The target is a DUF4402 domain-containing protein from Shewanella: MKLFFGLATAIAQAHFNLVVPLSIEQTKPIEMGDIYNIANIHCELTAQGSQGEGCASSNTSLGKLMLKGNETEQVLITVTPVTNNSVFFTPIFDNGKQSLSVSLSSTATEISIGGAITVTESANLGPQSISYLIEVNYQ

The starting design is an 88-residue helical minibinder: SKMDRYLKMARKFLRDGIGSGHVALAYVKNFAKKFGLRALEEDEEYHRVFDEIEELADQGKEASEEHRKARRRLGDIFEKYVEAKKRQ

The predicted pose of the binder on its target:
């Protein structure tokens, strides 16, 4: 009886695509300015400025976000309204919505963002901040 | 009550035309979630009118009578379910 060693081999392929990680960061916070501490009062800040009975000052500025990712890809940015004991805050892109579709380029993309505050219940006076969530997804 | 205070602001958004359309809709959704208005979320006319308001806002027609009528109609539907919730 002869023992023989059979060997079968193959070369196969793997394909992959190296991409830039999708990221977004705030580079400037939304500055809503002074808001009257009166229940059920409302102020909106957009690229056109502040509007509403709740807007107490014009010392405002839009927030800025920096978006990076794989060029030529379409990205959906979504922001979510938030509430605390005193206010309901709705972030607003320049299109007036809480979502924005952007085509990426080879450079980082800056996004302007405003917002709306509704005072739901009068609260402590003075400086305050509220955090909002930003989600980004390739489409 | 807390619900009544929130309803007062919802009326400003929906009936008085306070705020932009998308912001008004965001407030209404938050109200419904906060106070558990599940029957409203199942109402087909609510969703149809909600989507109409949003679509008109997207088209730049927030100043139109169609948009104002739709927001008032949503207000009528919304208040019906808020009153029903209060009786539970």
């Amino acid at each position: 009886m002869k023992l023989f060693f059979g060997l079968a081999t193959a070369i196969a392929q793997a394909h992959f695509n190296l991409v830039v990680p999708l990221s977004i960061e705030q580079t400037k916070p939304i500055e809503m300015g002074d808001i009257y501490n009166i229940a059920n009062i409302h102020c909106e800040l957009t690229a056109q400025g502040s509007q509403g009975e709740g807007c107490a000052s014009s010392n405002t500025s839009l927030g800025k976000l920096m978006l990076k990712g794989n060029e030529t890809e379409q990205v959906l940015i979504t922001v979510t309204p938030v509430t605390n004991n005193s206010v309901f805050f709705t972030p607003i892109f320049d299109n007036g919505k809480q979502s924005l579709s952007v085509s990426l380029s080879s450079t980082a993309t800056e996004i302007s963002i405003g917002g709306a505050i509704t005072v739901t219940e009068s609260a402590n006076l003075g400086p305050q901040s509220i955090s909002y969530l930003i989600e980004v997804n390739y489409q | 009550s807390k619900m009544d205070r929130y309803l007062k602001m919802a009326r400003k958004f929906l009936r008085d035309g306070i705020g932009s359309g998308h912001v008004a809709l965001a407030y209404v959704k938050n109200f419904a979630k906060k106070f558990g208005l599940r029957a409203l979320e199942e109402d087909e006319e609510y969703h149809r009118v909600f989507d109409e308001i949003e679509e008109l806002a997207d088209q730049g027609k927030e100043a139109s009578e169609e948009h104002r009528k739709a927001r008032r109609r949503l207000g009528d539907i919304f208040e019906k379910y808020v009153e029903a919730k209060k009786r539970q």

The site spans several target strands and their adjoining loops. On the binder's first helix, Arg5 forms a salt bridge with target Glu121, while Tyr6, Met9, Lys12 and Phe13 cover target Thr120, Thr118, Asn40 and His42. In the following loop, Ser20 hydrogen-bonds to target Glu44. The second helix lies across target Phe88, Thr90, Ile92 and Ala116, and binder His22 and Asp58 meet target Lys97. All structures and effects on binding here are computed, not measured.

Each mutant is built on and compared with the template, the best design so far.

## Mutant 1: I18V and K69E

What I18V with K69E does to predicted binding, relative to the starting design, is improve it. Binder loop residue 18 rests against target His42 both as isoleucine and as the smaller valine. Position 69, on the fifth helix, has no stable target contact with either charge. The contacts do not explain the gain, and both mutations enter the template.

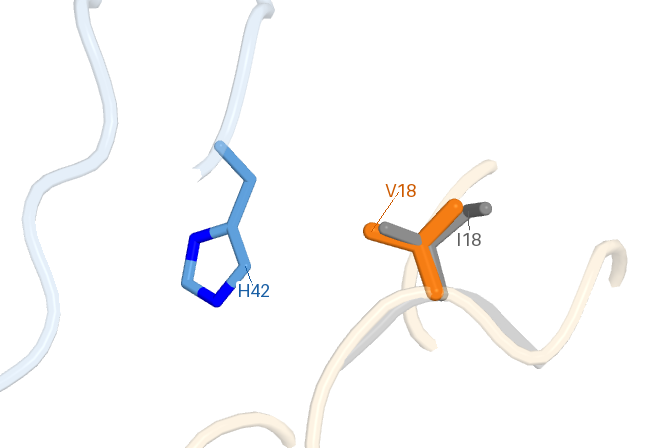
I18V beside target His42, with the old side chain in gray, the new one in orange and the target in blue. Throughout, dashed lines are the polar contacts of just the one model drawn; the text goes by what most predictions agree on, which may be fewer bonds.

## Mutant 2: K8A and F78L

The binder with K8A and F78L is expected to bind more avidly than the template. Position 8, on the first helix, only grazes target Asn40 before and after, and position 78, on the fifth, makes no lasting target contact. Elsewhere, binder Lys2 gains a salt bridge to target Glu121, Arg5 a hydrogen bond to the backbone of target Thr120, and Ala26 a contact with target Phe88. The binder may seat differently, though neither mutation can be credited alone. Both are kept.

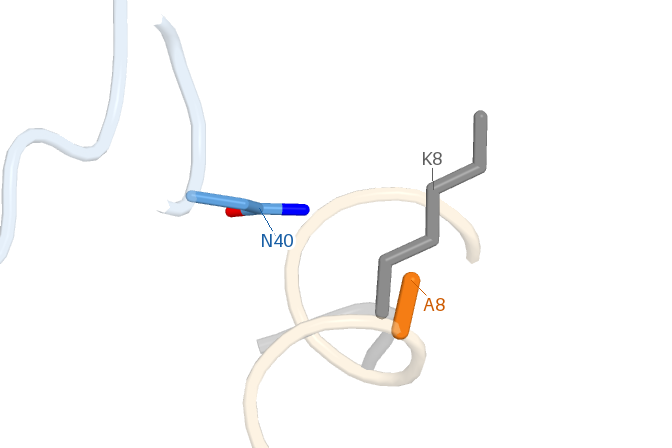
K8A next to target Asn40.

## Mutant 3: F13A and H22R

For F13A with H22R, the prediction is that binding worsens sharply. In the template, Phe13 lies against target His42, and His22, on the second helix, against target Gly96 and Lys97. The mutant cannot be placed reliably, so its contacts are unknown. Losing either ring could remove useful packing, and the template keeps both.

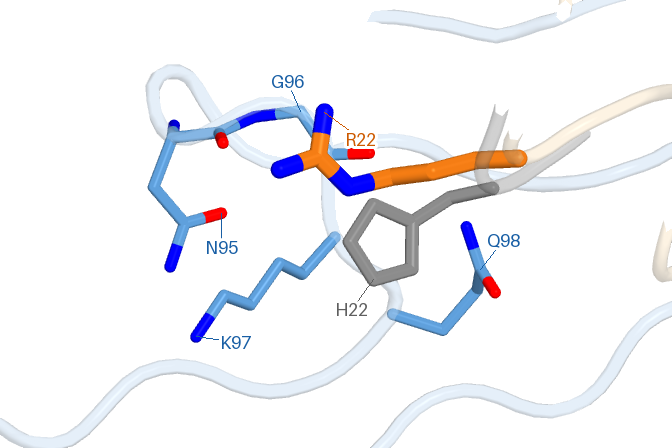
H22R, laid onto the template's pose, near target Asn95, Gly96, Lys97 and Gln98.

## Mutant 4: S20T

What S20T does to predicted binding is reduce it greatly. Binder Ser20 hydrogen-bonds to target Glu44 through both backbone and side chain, whereas threonine merely leans on it. The salt bridge from binder Lys2 to target Glu121 also goes. Threonine retains a hydroxyl, so its extra methyl group probably spoils the geometry that the loop's hydrogen bonds need. Serine stays.

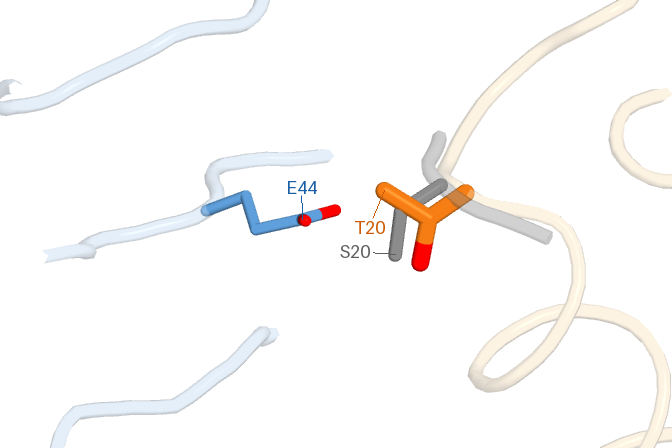
S20T beside target Glu44.

## Mutant 5: R5V and K12E

The binder with R5V and K12E is expected to bind far less avidly than the template. Binder Arg5 normally pairs with target Glu121 and hydrogen-bonds to target Asn40 and Thr120, while Lys12 bonds to the backbone of target Asn40. No dependable arrangement emerges for the mutant. Removing two positive hydrogen-bond donors from the first helix plausibly loosens it, and the pair is dropped.

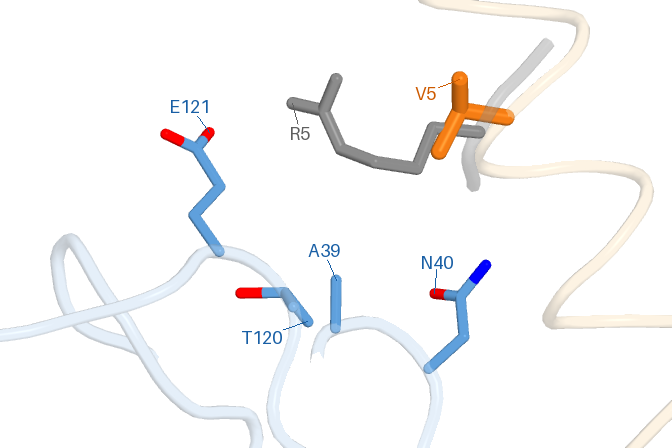
R5V, laid onto the template's pose, near target Asn40, Thr120 and Glu121.

## Mutant 6: R5Y and K12F

With R5Y and K12F, modelled binding worsens greatly, and the binder's position is again uncertain. Aromatic rings offer surface for packing, but cannot reproduce the salt bridge from Arg5 to target Glu121, and phenylalanine cannot replace the Lys12 hydrogen bond to target Asn40. Bulk seems a poor substitute for these polar links. Neither mutation is kept.

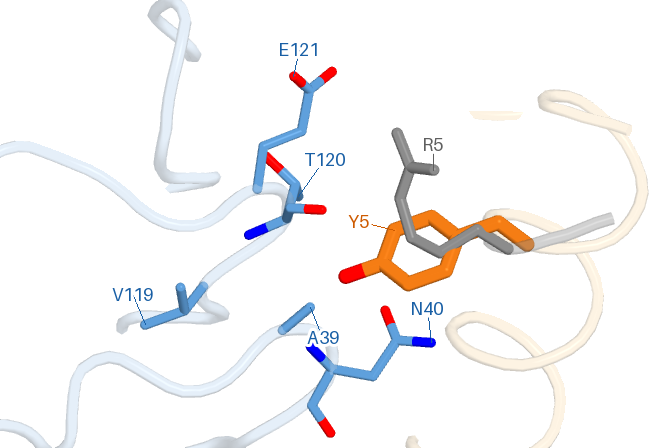
R5Y, laid onto the template's pose, near target Asn40, Val119, Thr120 and Glu121.

## Mutant 7: K33Q

What K33Q does to predicted binding is essentially nothing. This second-helix position has no persistent target contact as lysine or glutamine, which may explain its tolerance. Binder Arg5 loses its hydrogen bond to the backbone of target Thr120 at no evident cost. The template is unchanged.

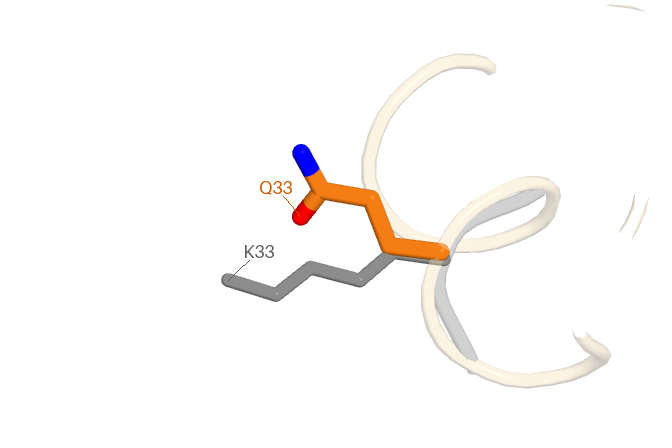
K33Q, with no target residue close enough to draw.

## Mutant 8: R5L

The binder with R5L is predicted to bind less avidly than the template. Leucine still touches target Glu121, but the salt bridge and the hydrogen bonds to target Asn40 and Thr120 disappear. This single mutation suggests that arginine contributes through its charged tip as well as its long nonpolar stem. Arg5 stays in the binder.

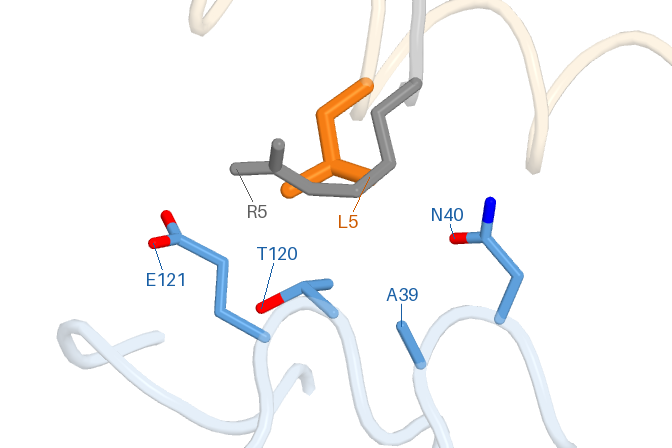
R5L among target Ala39, Asn40, Thr120 and Glu121.

## Mutant 9: S20D and A26K

For S20D with A26K, computed binding worsens severely, and the complex has no trustworthy geometry. Aspartate puts a negative charge where binder Ser20 bonds to the negative target Glu44. Lysine puts a long, charged chain where binder Ala26, on the second helix, fits against target Phe88. Repulsion, crowding or both could be responsible, and the pair is discarded.

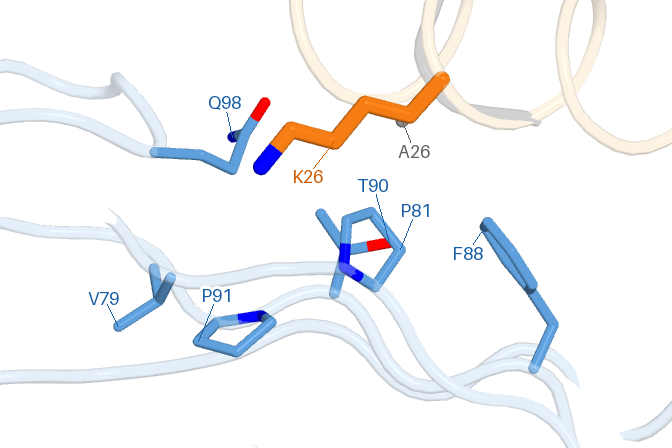
A26K, laid onto the template's pose, near target Pro81, Phe88, Thr90 and Gln98.

## Mutant 10: F13Q and A26N

The predicted effect of F13Q with A26N is to reduce binding greatly. Polar amides replace the binder's Phe13 ring at target His42 and its Ala26 methyl at target Phe88. The new contacts cannot be read with confidence, but burying amides without good hydrogen-bond partners is generally costly. The template stands.

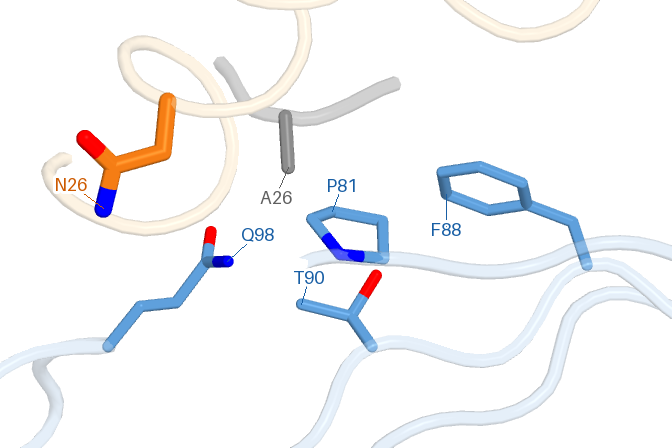
A26N with target Pro81, Phe88, Thr90 and Gln98.

## Mutant 11: G19R and N30I

The binder with G19R and N30I is expected to bind much less avidly than the template. Binder Gly19, in the loop, skims target His42 and Glu44, and Asn30, on the second helix, meets target Phe88. The mutant has no well-defined placement. Arginine may distort a loop that relies on glycine's flexibility, but the branched isoleucine could also be at fault. Neither carries forward.

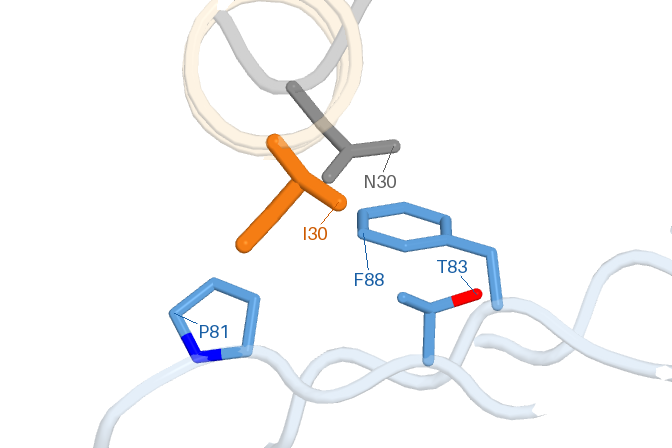
N30I with target Pro81, Thr83 and Phe88.

## Mutant 12: Y6M and F13H

With Y6M and F13H, predicted binding worsens markedly. Met6 gives up the contact that Tyr6 makes with target Thr120, while His13 stays against target His42 and adds a hydrogen bond to target Thr118. Binder Lys12 and Ala26 gain packing against target Asn40 and Gln98, respectively, but binder Lys2 loses its salt bridge and Arg5 its hydrogen bonds. Loosening the start of the first helix appears to outweigh the additions, and the template is retained.

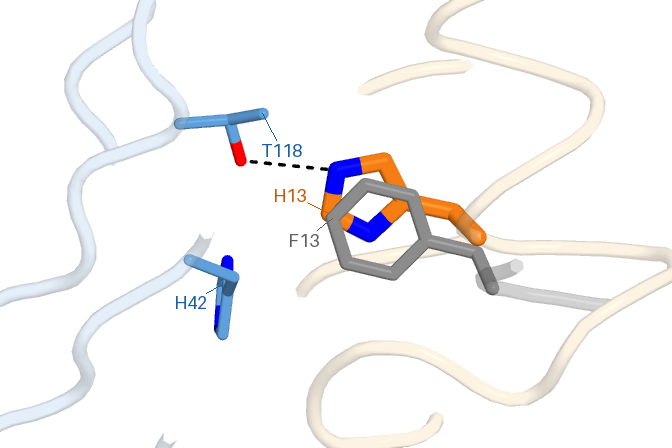
F13H beside target His42 and Thr118.

## Mutant 13: N30H

What N30H does to predicted binding is improve it. Asparagine at this second-helix position contacts target Phe88, and histidine keeps that contact while also reaching target Thr83 in a loop. The flat ring probably covers this partly aromatic, partly polar patch better than the smaller amide. N30H joins the template.

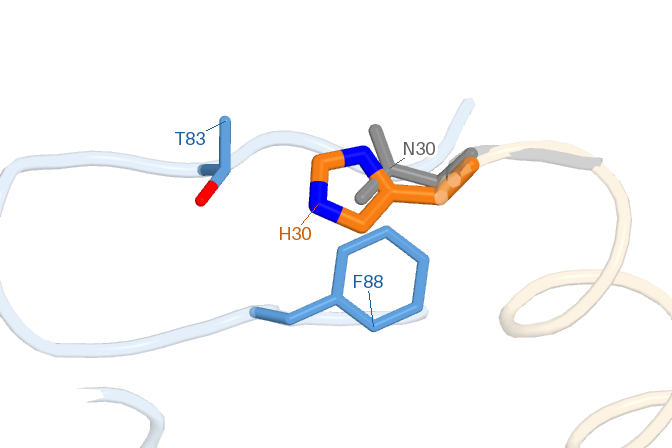
N30H beside target Thr83 and Phe88.

## Mutant 14: K2R

The binder with K2R is expected to bind about as avidly as the template. Either residue, at the start of the first helix, forms a salt bridge with target Glu121, suggesting that the shape of the positive group matters little. The template keeps Lys2.

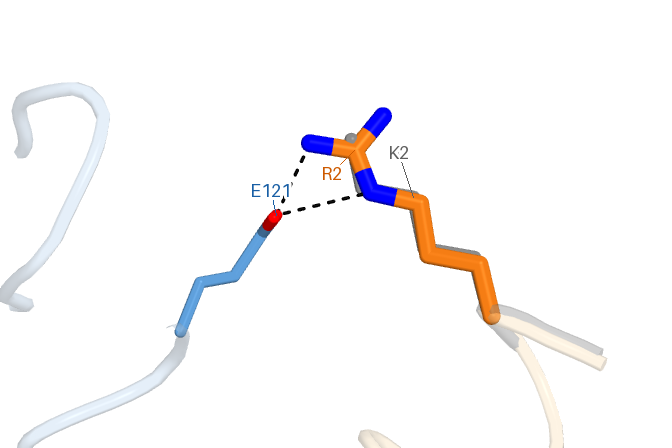
K2R next to target Glu121.

## Mutant 15: A8H and V18Q

For A8H with V18Q, the prediction is that binding worsens. His8 settles against target Asn40, which alanine only brushes. However, Gln18 leaves target His42 for a glancing contact with target Glu53, and binder Val23 loses its contact with target Glu44. Lost nonpolar packing around the loop is a plausible cause, although the mutations are not tested separately. Both are dropped.

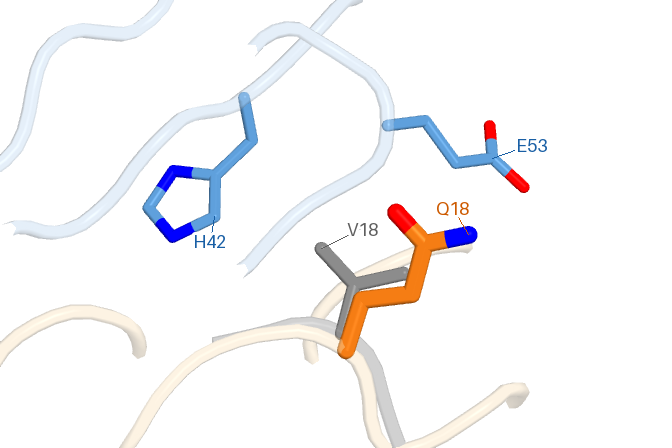
V18Q with target His42 and Glu53.

## Mutant 16: K12S and H30M

What K12S with H30M does to modelled binding is reduce it. Serine, much shorter than Lys12, loses the hydrogen bond to the backbone of target Asn40. Met30 holds on to target Phe88 but no longer reaches target Thr83. Either loss could matter, despite a new contact between binder Val23 and target Thr90. The template is unchanged.

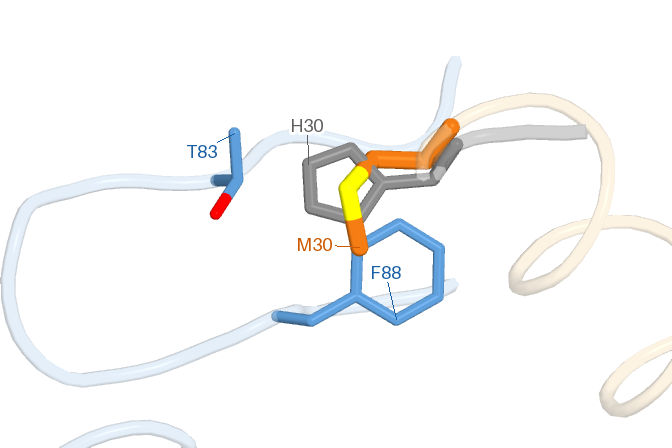
H30M with target Thr83 and Phe88.

## Mutant 17: R5Q and F13N

The binder with R5Q and F13N is predicted to bind far less avidly than the template. Gln5 only skirts target Asn40, Thr120 and Glu121, losing arginine's hydrogen bonds, while Asn13 trades ring packing for hydrogen bonds to target His42 and Thr118. Binder Tyr6 leaves target Thr120, and binder Met9 and Lys12 lose their links to target Asn40. New contacts with target Pro81, Phe88 and Gln98 suggest a shifted binder that fails to recover what it loses. Neither mutation is kept.

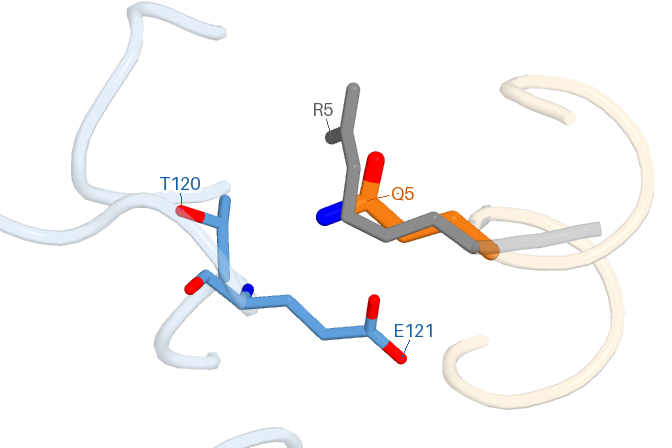
R5Q, with the old binder laid onto the new pose, near target Thr120 and Glu121.

## Mutant 18: K12E and A26T

With K12E and A26T, computed binding worsens greatly. Glu12 cannot donate lysine's hydrogen bond to the backbone of target Asn40 and makes no regular target contact. Thr26 keeps target Phe88, adds target Pro81 and Thr90, and hydrogen-bonds to target Gln98, while binder Asp58 loses its packing against target Lys97. The charge reversal, the added bulk or both may outweigh the new contacts, and the pair is rejected.

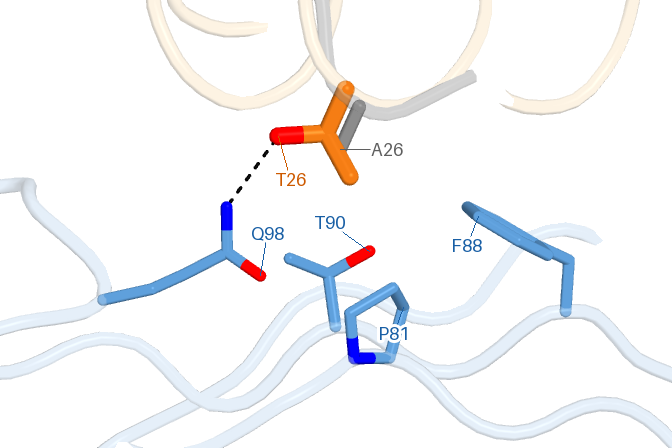
A26T among target Pro81, Phe88, Thr90 and Gln98.

## The resulting design

The best design is mutant 13, which carries K8A, I18V, N30H, K69E and F78L. It is predicted to bind far better than the starting design, with a confidently modelled interface.

Its sequence is: SKMDRYLAMARKFLRDGVGSGHVALAYVKHFAKKFGLRALEEDEEYHRVFDEIEELADQGKEASEEHREARRRLGDILEKYVEAKKRQ

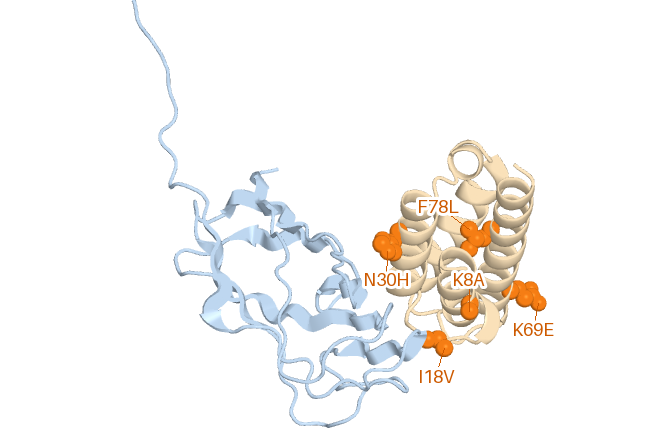
The whole final complex, with the target in pale blue, the binder in pale orange and side chains that differ from the start as orange spheres.

## What this target wants

On the binder's first helix, the predictions favor long, positive side chains facing target Asn40, Thr120 and Glu121. Arginine beats leucine at position 5, and lysine or arginine serves at position 2. In the final model, Lys2 supplies the salt bridge while Arg5 and Lys12 supply hydrogen bonds. Binder Tyr6, Met9 and Phe13 provide packing. Every mutant replacing Lys12 or Phe13 fares worse, though each includes a second mutation.

In the binder's loop, the predictions favor a nonpolar residue such as Val18 against target His42, and serine at position 20 for target Glu44, where even threonine is costly. On the second helix, they favor His30 across target Thr83 and Phe88 and, on evidence from paired mutations only, a small Ala26. Binder His22, Val23, Tyr27 and Asp58 complete the interface but are not tested individually.

The predictions argue against removing the first helix's positive contact residues and, less directly, against acids at binder positions 12 and 20, polar replacements for Phe13, and bulk at positions 19 and 26. They do not favor new contacts that come at the expense of the hydrogen bonds to target Asn40 and Glu44.